# Substitutions in a minibinder against a Verrucomicrobiota glycosyltransferase

Target, a glycosyltransferase from Verrucomicrobiota or one domain of it: MSAHARRLVVFLKAPRTGSVKTRLAETLGAEPACAAYRQLVETLLVHLAPLHAVELCFTPADASAEITPWLRNDWSAANQADGDLGERLHAAFTEHFLSDAERVVIIGSDCPAVTATDIEDAWLALEGHDVVLGPALDGGYWLIGLRAPQPALFSGMPWSTNAVFAETMHRARESDLRVALLRELSDVDTAADWERWLKHTSLNSNLSHAGLENT

Starting minibinder, 72 residues: MNEVEVLVESDDYWVYKIELPDGQRFIVQAEKDGDDLYVEPQINEDDDEEYMYETAYEALKEIVKEYEEENQ

Folding the sequences together gives this model.
């Protein structure tokens, strides 16, 4: 457990064929989908590499050896708790606050566009807000940050719907919590998302080279 | 000009996604307190905060007026 007051937790899965990116696997097959998942995670972790106080919170519980190669700097690994996503999120926040964290941010592993700057912005937002959210295009969120345990935001949430962001906002207001919002991002989940990501990655590389030539 | 999508709506509180004419998008919270409209655009370290507030306020001003007239 990190001793830092500001923490990042990354929820992720061991990259096992058949266990990850099952919607993508419907189009690409199980092994290509697993390879895509690994590439998304590794891209995300490169973006996060400048950060300290990062925990890779993984599942299944027996996958420690598969996660260890992804650790960097002073990063740590921990198992996800049992239960639905809300129970696992609440447990992760609670454990960090019990170990003297002041500001905790949790992200998933499906959004490789997340940067270290996004995380710094989230931590900064928690100086003046109780909650920070990164809205996802599909009606969920790619980031949630807290400065104290908030079980009402997680209990009984309709996780498999497009209403998760809106319901979270309603609950935060019912609890008189001040919420900061970050930019909207998209997860990479379907074959269409994957194709778009591949094109975007190629386009960004081309724009980066063009920018260098302008200098 | 600006296009506005409602992400969250209640009696005195909204979350909108605003698309500028150049295709740039950002998220805004709005809260009504009596006759006042309080606006908080998304946090982005690289954006001009004053510009973001002004743009968000003008984009939402007419929407809030229309809501008030419909709920008279």
């Amino acid at each position: 457990m990190s001793a830092h007051a500001r923490r990042l937790v990354v929820f992720l899965k061991a990259p096992r064929t058949g266990s990850v990116k099952t919607r993508l696997a419907e189009t690409l097959g199980a092994e290509p989908a697993c390879a895509a998942y690994r590439q998304l995670v590794e891209t995300l972790l490169v973006h996060l590499a400048p950060l300290h106080a990062v925990e890779l919170c993984f599942t299944p519980a027996d996958a420690s050896a598969e996660i260890t190669p992804w650790l960097r700097n002073d990063w740590s690994a921990a198992n996800q708790a049992d239960g639905d996503l809300g129970e696992r999120l609440h447990a992760a926040f609670t454990e960090h606050f019990l170990s003297d964290a002041e500001r905790v941010v949790i992200i998933g592993s499906d959004c490789p566009a997340v940067t270290a700057t996004d995380i710094e912005d989230a931590w900064l937002a928690l100086e003046g807000h109780d909650v920070v959210l990164g809205p996802a295009l599909d009606g969920g969120y790619w980031l949630i940050g807290l400065r104290a345990p908030q079980p009402a935001l997680f209990s009984g949430m309709p996780w498999s719907t497009n209403a998760v962001f809106a319901e979270t906002m309603h609950r935060a207001r019912e609890s008189d919590l001040r919420v900061a919002l970050l930019r909207e991002l998209s997860d990479v989940d379907t074959a269409a998302d994957w194709e778009r990501w591949l094109k975007h990655t190629s386009l960004n590389s081309n724009l980066s080279h063009a920018g260098l030539e302008n200098t | 000009m600006n296009e506005v999508e409602v992400l969250v709506e209640s009696d005195d509180y909204w979350v909108y996604k605003i698309e500028l004419p150049d295709g740039q998008r950002f998220i805004v919270q709005a809260e009504k307190d009596g006759d006042d409209l309080y606006v908080e655009p998304q946090i982005n370290e690289d954006d001009d905060e004053e510009y973001m507030y002004e743009t968000a306020y003008e984009a939402l001003k007419e929407i809030v007026k229309e809501y008030e007239e419909e709920n008279q």

All structures and binding effects described here were computed, not measured.

The site centered on a target strand, V179 to L181, and the loop continuing to E184. Nearby target helices presented F165, A166, M169 and R173, as well as D121 and A125, while loops supplied H129 and P135.

The binder met this surface with four strands and their loops. It served as the first parent, and a design replaced the parent only when it was predicted to bind better.

## Design 1: Q29E

Applied to the parent, Q29E was predicted to strongly disfavor binding. Binder Q29, on the third strand, had hydrogen-bonded to the backbone of target V179 and rested against target L181. With glutamate, no reliable complex emerged. Glutamate has nearly the shape of glutamine but lacks its amide donor, so it probably left a negative charge facing a backbone carbonyl.

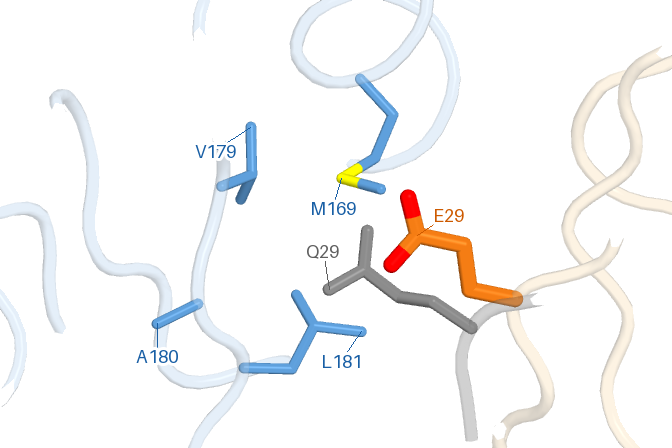
Q29E with target M169, V179, A180 and L181; close-ups show the old side chain in gray, the new one in orange and target residues in blue. Here and below, any dashes link polar atoms that lie close in one sampled model; some don't hold up in repeat predictions, and the text doesn't count them.

## Design 2: I27V

The I27V variant was set against the parent, and its predicted binding was superior. On the binder's third strand, I27 had lain against target L181 and E184, whereas valine only grazed these and target P135. Valine keeps the β-branching that suits a strand, and being one carbon smaller may have eased a crowded fit. This design became the parent.

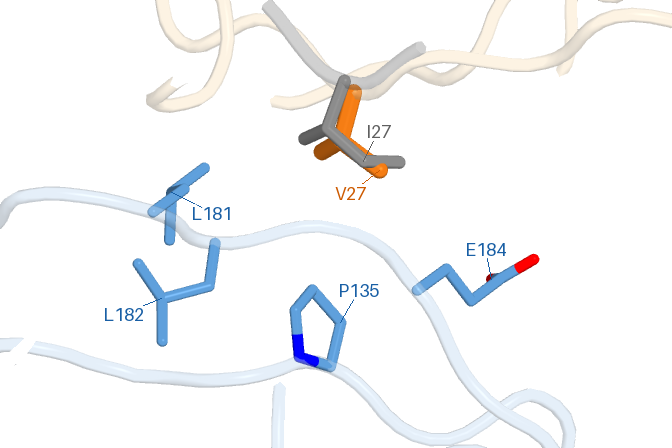
I27V beside target P135, L181, L182 and E184.

## Design 3: E40R and Q42N

With E40R and Q42N engineered in, the binder was modelled as a far looser partner. Binder E40, on the fourth strand, had hydrogen-bonded to target H129, and Q42, in the following loop, had leaned on target L182 and R183. The variant could not be placed with confidence. Reversing one charge and shortening the other side chain could each have disturbed these contacts, but their effects could not be separated.

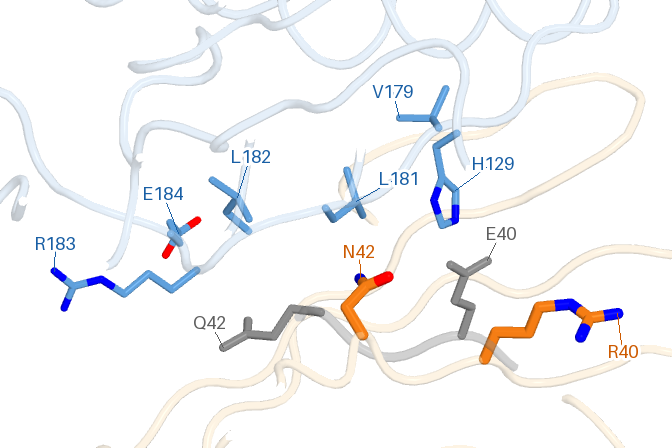
E40R and Q42N, laid onto the parent's pose, near target H129, L182 and R183.

## Design 4: E31F

Due to E31F, the computed interaction was undermined. Binder E31, on the third strand, had formed a salt bridge with target R173, which phenylalanine merely brushed. Binder Y13 gained packing and hydrogen bonding with target H170, but this did not compensate. The cost may have come from placing a bulky, poorly packed ring at a polar spot, and need not have come from the lost bridge.

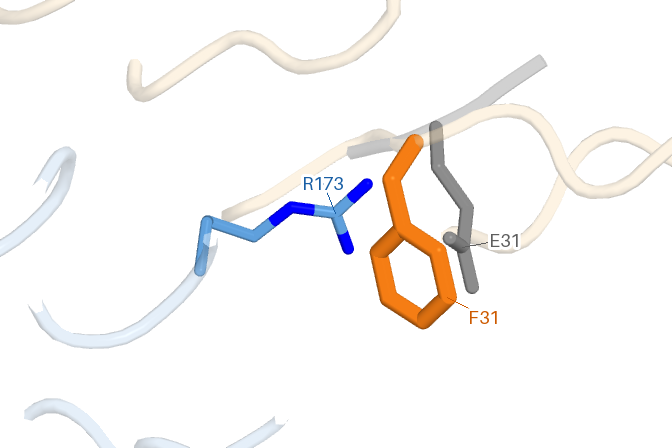
E31F next to target R173.

## Design 5: Q42K

In this model, Q42K appeared to leave the binder much worse at binding the target. The binder's loop glutamine had fitted against target L182 and R183, and lysine yielded no dependable bound structure. A positive charge beside target R183 was a plausible cause, as was the loss of glutamine's particular reach and shape.

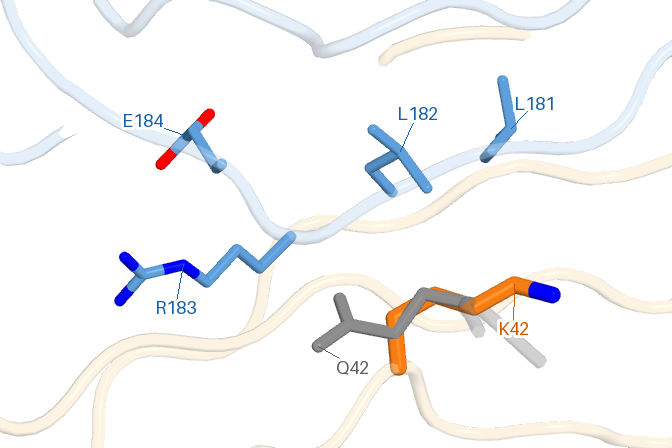
Q42K with target L181, L182, R183 and E184.

## Design 6: I43L

Introduced into the parent, I43L disfavored predicted binding. Binder loop residue 43 kept its main-chain hydrogen bond with target L181, but its packing shifted from target D121 and L182 to A125 and A180. Leucine is as large as isoleucine but branches farther from the backbone, which suggested that shape mattered here as well as hydrophobicity.

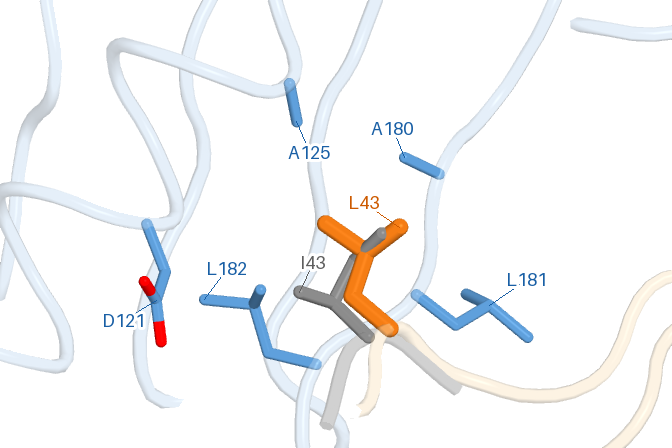
I43L among target D121, A125, A180, L181 and L182.

## Design 7: V8I

Compared with the parent, the V8I variant showed inferior computed binding. V8, on the binder's first strand, had touched target A166, and isoleucine reached target F165 and M169 as well. Binder Q29 and E40 also gained packing against target L181 and H129, respectively. These added contacts did not explain the loss, and showed that a busier interface need not fare better.

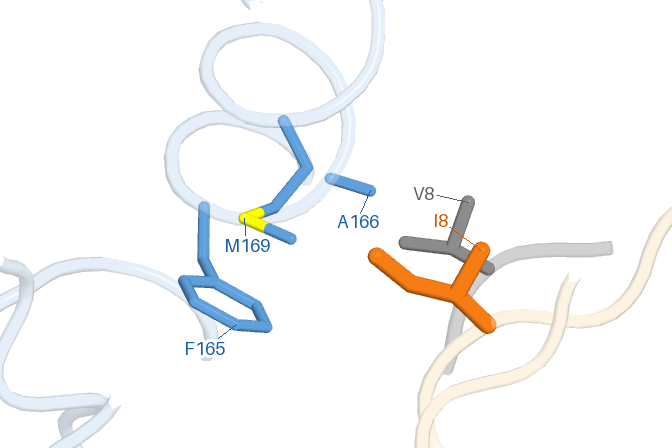
V8I facing target F165, A166 and M169.

## Design 8: Q29W

Once Q29W was built in, the target was expected to find the binder a much looser partner. Binder Q29 had hydrogen-bonded to the backbone of target V179, and the tryptophan variant found no convincing placement. The large, rigid indole probably could neither fit the space nor reproduce the amide's bonding geometry.

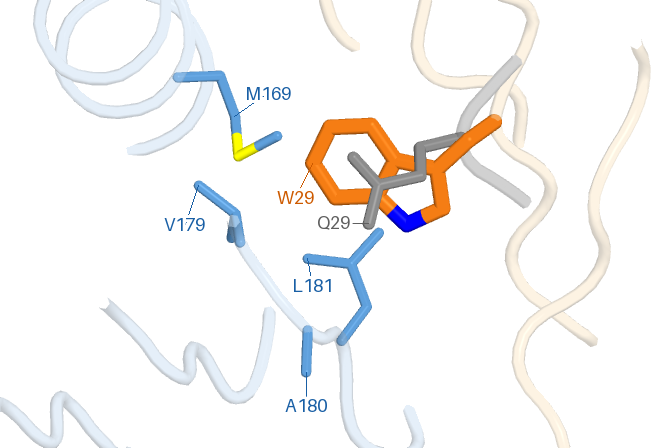
Q29W, laid onto the parent's pose, with target M169, V179, A180 and L181.

## Design 9: V27F

With V27F, the predicted interaction was weakened. Where binder V27 had made only glancing contact, the ring pressed against target P135, F165, L181 and E184. Binder Q29 gained contact with target M169, and binder Q42 a hydrogen bond to the backbone of target L181. However, binder V15, E40 and Q42 lost interactions with target F165, H129 and R183, respectively. The ring seemed to gain its own packing at its neighbors' expense.

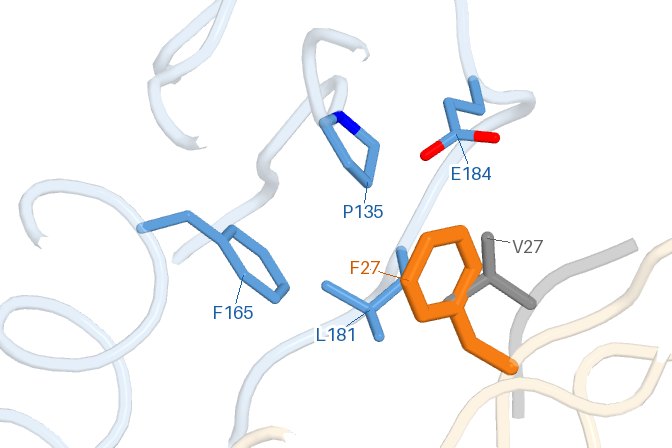
V27F among target P135, F165, L181 and E184.

## Design 10: K17R

In the model, K17R appeared to make the binder better at binding the target. On the binder's second strand, both lysine and arginine lay against target E184 and formed a salt bridge with it. Arginine's flat guanidinium group may have paired better with the carboxylate.

Changes elsewhere were mixed. Binder V27 gained packing with target E184, while binder E40 lost its hydrogen bond to target H129, and binder I43 lost its backbone bond to target L181 and its contact with L182. The design became the parent, carrying I27V and K17R.

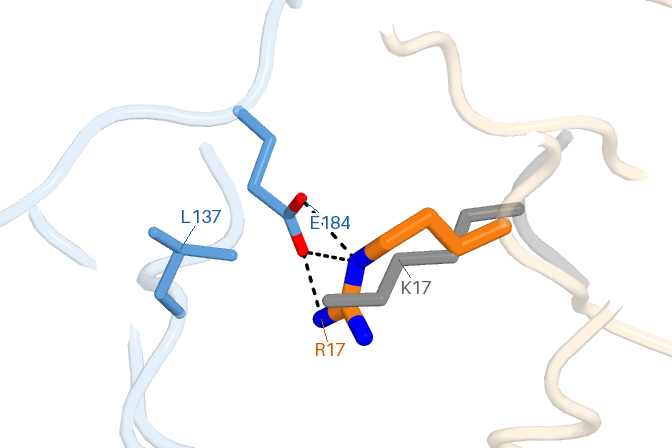
K17R with target L137 and E184.

## Design 11: M52A

Applied to the new parent, M52A was predicted to be binding-neutral. Neither residue at this position in the binder's helix made lasting contact with the target. Some contacts shifted elsewhere, with no net effect: for example, binder N44 gained a hydrogen bond to target R183, and binder E31 lost its bridge to target R173. The substitution was not kept.

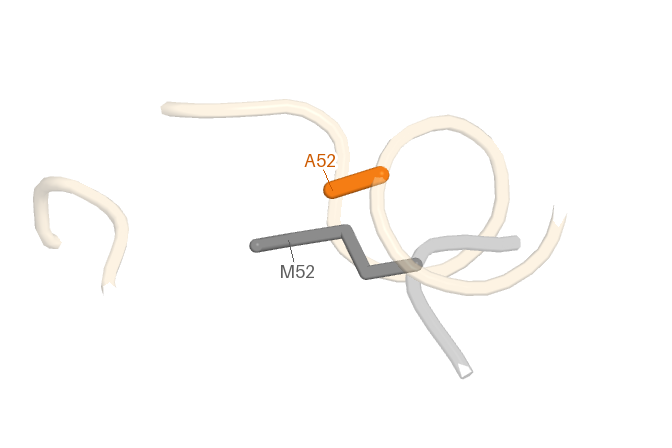
M52A, with no target residue close enough to draw.

## Design 12: E19V

The E19V variant was set against the parent, and its modelled binding was indistinguishable. Position 19 shared the binder's second strand with R17, yet neither glutamate nor valine steadily engaged the target. That probably explained why removing the charge mattered so little, and the parent was retained.

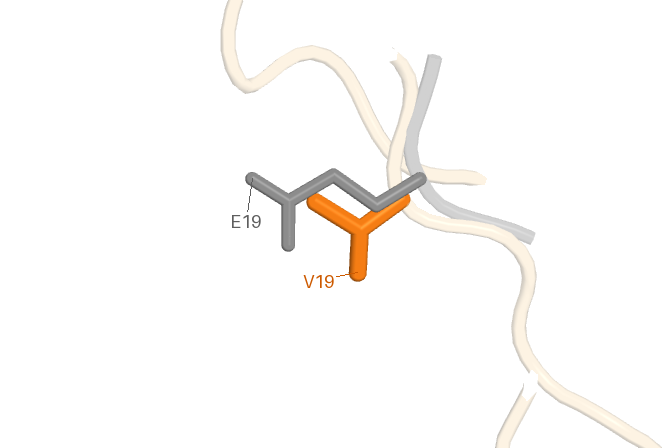
E19V, with no target residue within drawing range.

## Design 13: Q72N

With Q72N engineered in, the binder was predicted to be an essentially unchanged partner. This was the binder's last residue, and it had no persistent target contact in either form. Shortening its side chain offered no evident benefit, so Q72 stayed.

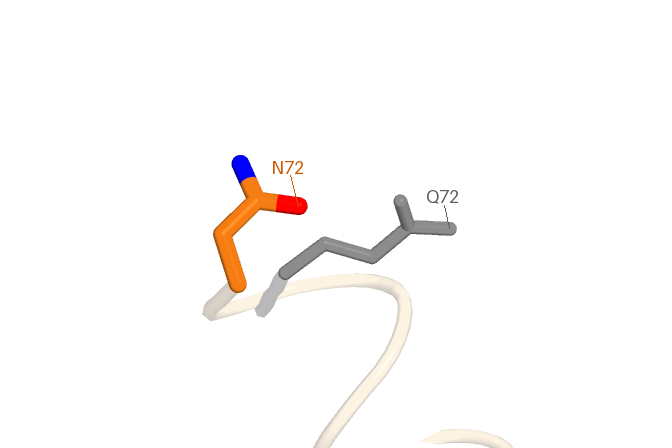
Q72N, with no target residue near enough to show.

## Design 14: A30G and D47I

Due to A30G and D47I together, the computed interaction was reinforced. Neither binder position, 30 on the third strand or 47 in a loop, steadily touched the target before or after. Instead, binder V15 exchanged target L181 for M169, binder V27 settled against target L181, and binder Q29 gained target M169.

A small adjustment of the binder's sheet might have produced this repacking, but neither substitution could be credited alone. Both joined I27V and K17R in the new parent.

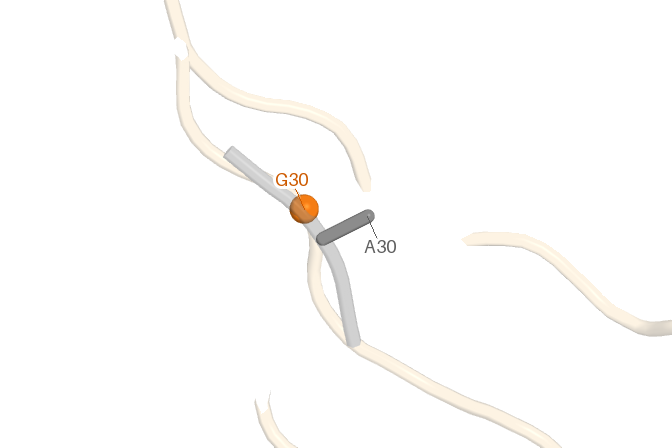
A30G, with no target residue close enough to draw.

## Design 15: V27Q and Q29M

In this model, V27Q and Q29M appeared to leave the binder far worse at binding the target. Binder V27 had nestled against target P135, F165 and L181; glutamine kept only P135 and added a hydrogen bond to target E184. Binder M29 lay along target M169, V179, A180 and L181 but could not donate a hydrogen bond to the V179 backbone. That loss fitted the earlier results at position 29, although reduced hydrophobic packing at position 27 may also have contributed.

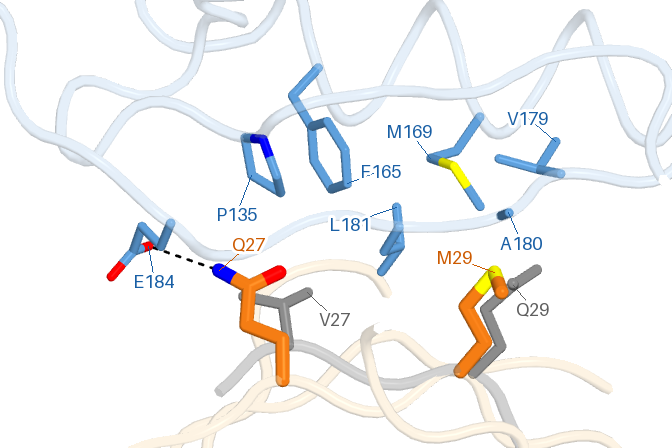
V27Q and Q29M with target P135, F165, M169, V179, L181 and E184.

## Design 16: D12V

Made in the parent, D12V was computed to be binding-neutral. Binder D12, in a loop, had formed a salt bridge with target R173, which valine scarcely reached. Salt bridges open to water often contribute little, because the separated charges are already well solvated, and that may have applied here. The parent was retained.

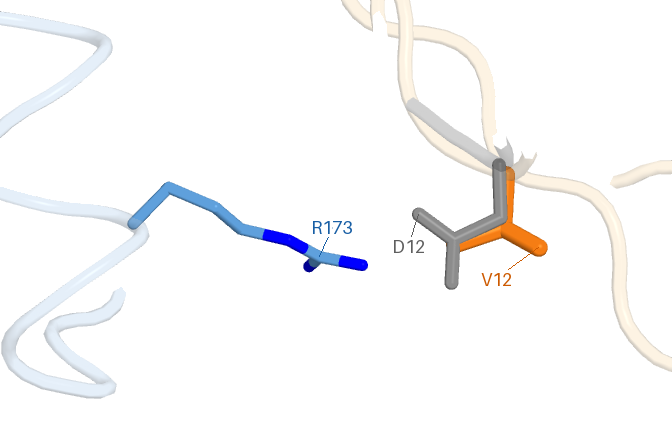
D12V beside target R173.

## Design 17: E31K

When the E31K variant was compared with the parent, its predicted binding was about the same. Binder position 31 lost its salt bridge with target R173, and lysine made no stable target contact. A flexible lysine could presumably turn toward water, as the earlier phenylalanine could not comfortably do. The bridge itself therefore looked dispensable, although the substitution was not carried forward.

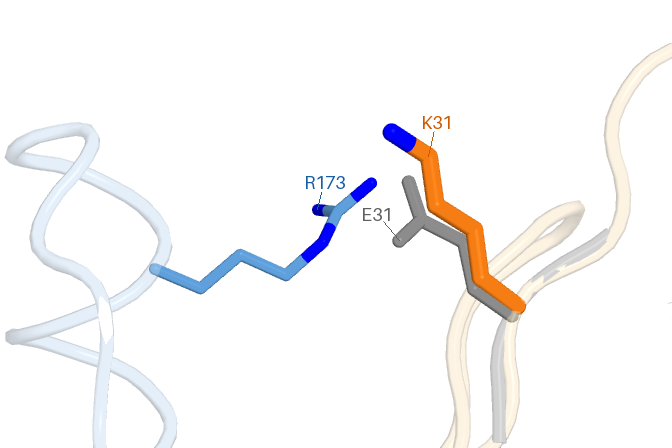
E31K near target R173.

## Design 18: E3K and I43L

With E3K and I43L built in, the target was expected to find the binder a looser partner. Position 3, on the binder's first strand, had no steady target contact in either form. At binder position 43, leucine kept the backbone bond with target L181 and the packing against L182, but lost contact with target D121 and the backbone bond with R183. I43L was the likelier cause, since it had also fared worse alone, though E3K was never isolated.

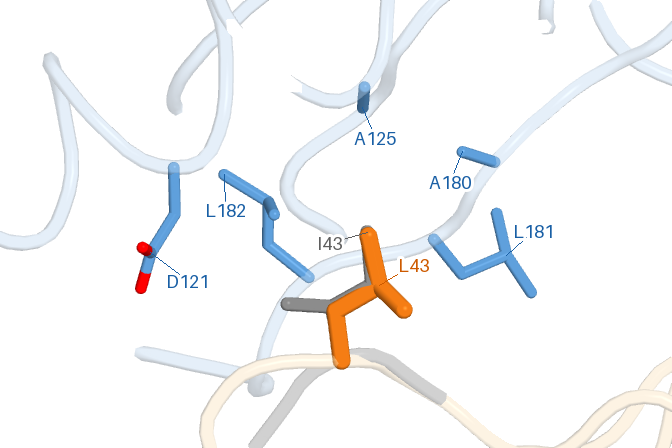
I43L with target D121, A125, A180, L181 and L182.

## The final design

Design 14 was the best overall. It carried K17R, I27V, A30G and D47I, was predicted to bind far better than the starting design, and had a confidently modelled interface.

Final sequence: MNEVEVLVESDDYWVYRIELPDGQRFVVQGEKDGDDLYVEPQINEDIDEEYMYETAYEALKEIVKEYEEENQ

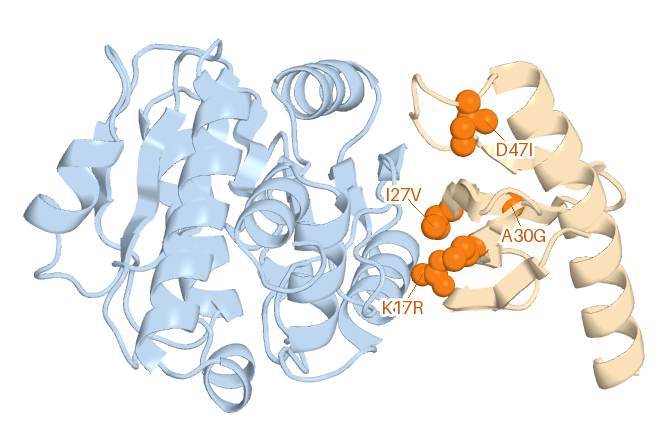
The whole final complex, with the target in pale blue, the binder in pale orange and the side chains that differ from the start as orange spheres.

## What this target wants from a binder

The predictions favored hydrogen bonds to the target's backbone between V179 and R183. In the final design, binder Q29 bonded to target V179, binder Q42 to target L182, and the main chain of binder I43 to target L181 and R183. Glutamine was preferred at binder positions 29 and 42, where every design with a replacement fared far worse, and isoleucine was preferred over leucine at 43.

Against the hydrophobic surface of target P135, F165, A166, M169 and L181, the predictions favored compact nonpolar side chains. Binder V8, V15 and V27 covered much of it, helped by L7. Larger residues at binder positions 8 and 27 made more contact yet fared worse.

Among charged contacts, arginine was favored over lysine at binder position 17, opposite target E184, which binder R25 also bridged. The bridges from binder D12 and E31 to target R173 each appeared dispensable, though they were never removed together. Substitutions at binder positions 19, 52 and 72 made little difference.

The predictions argued against losing the amide donor at binder position 29, adding bulk at 8 or 27, putting phenylalanine at 31, and placing lysine at 42 beside target R183.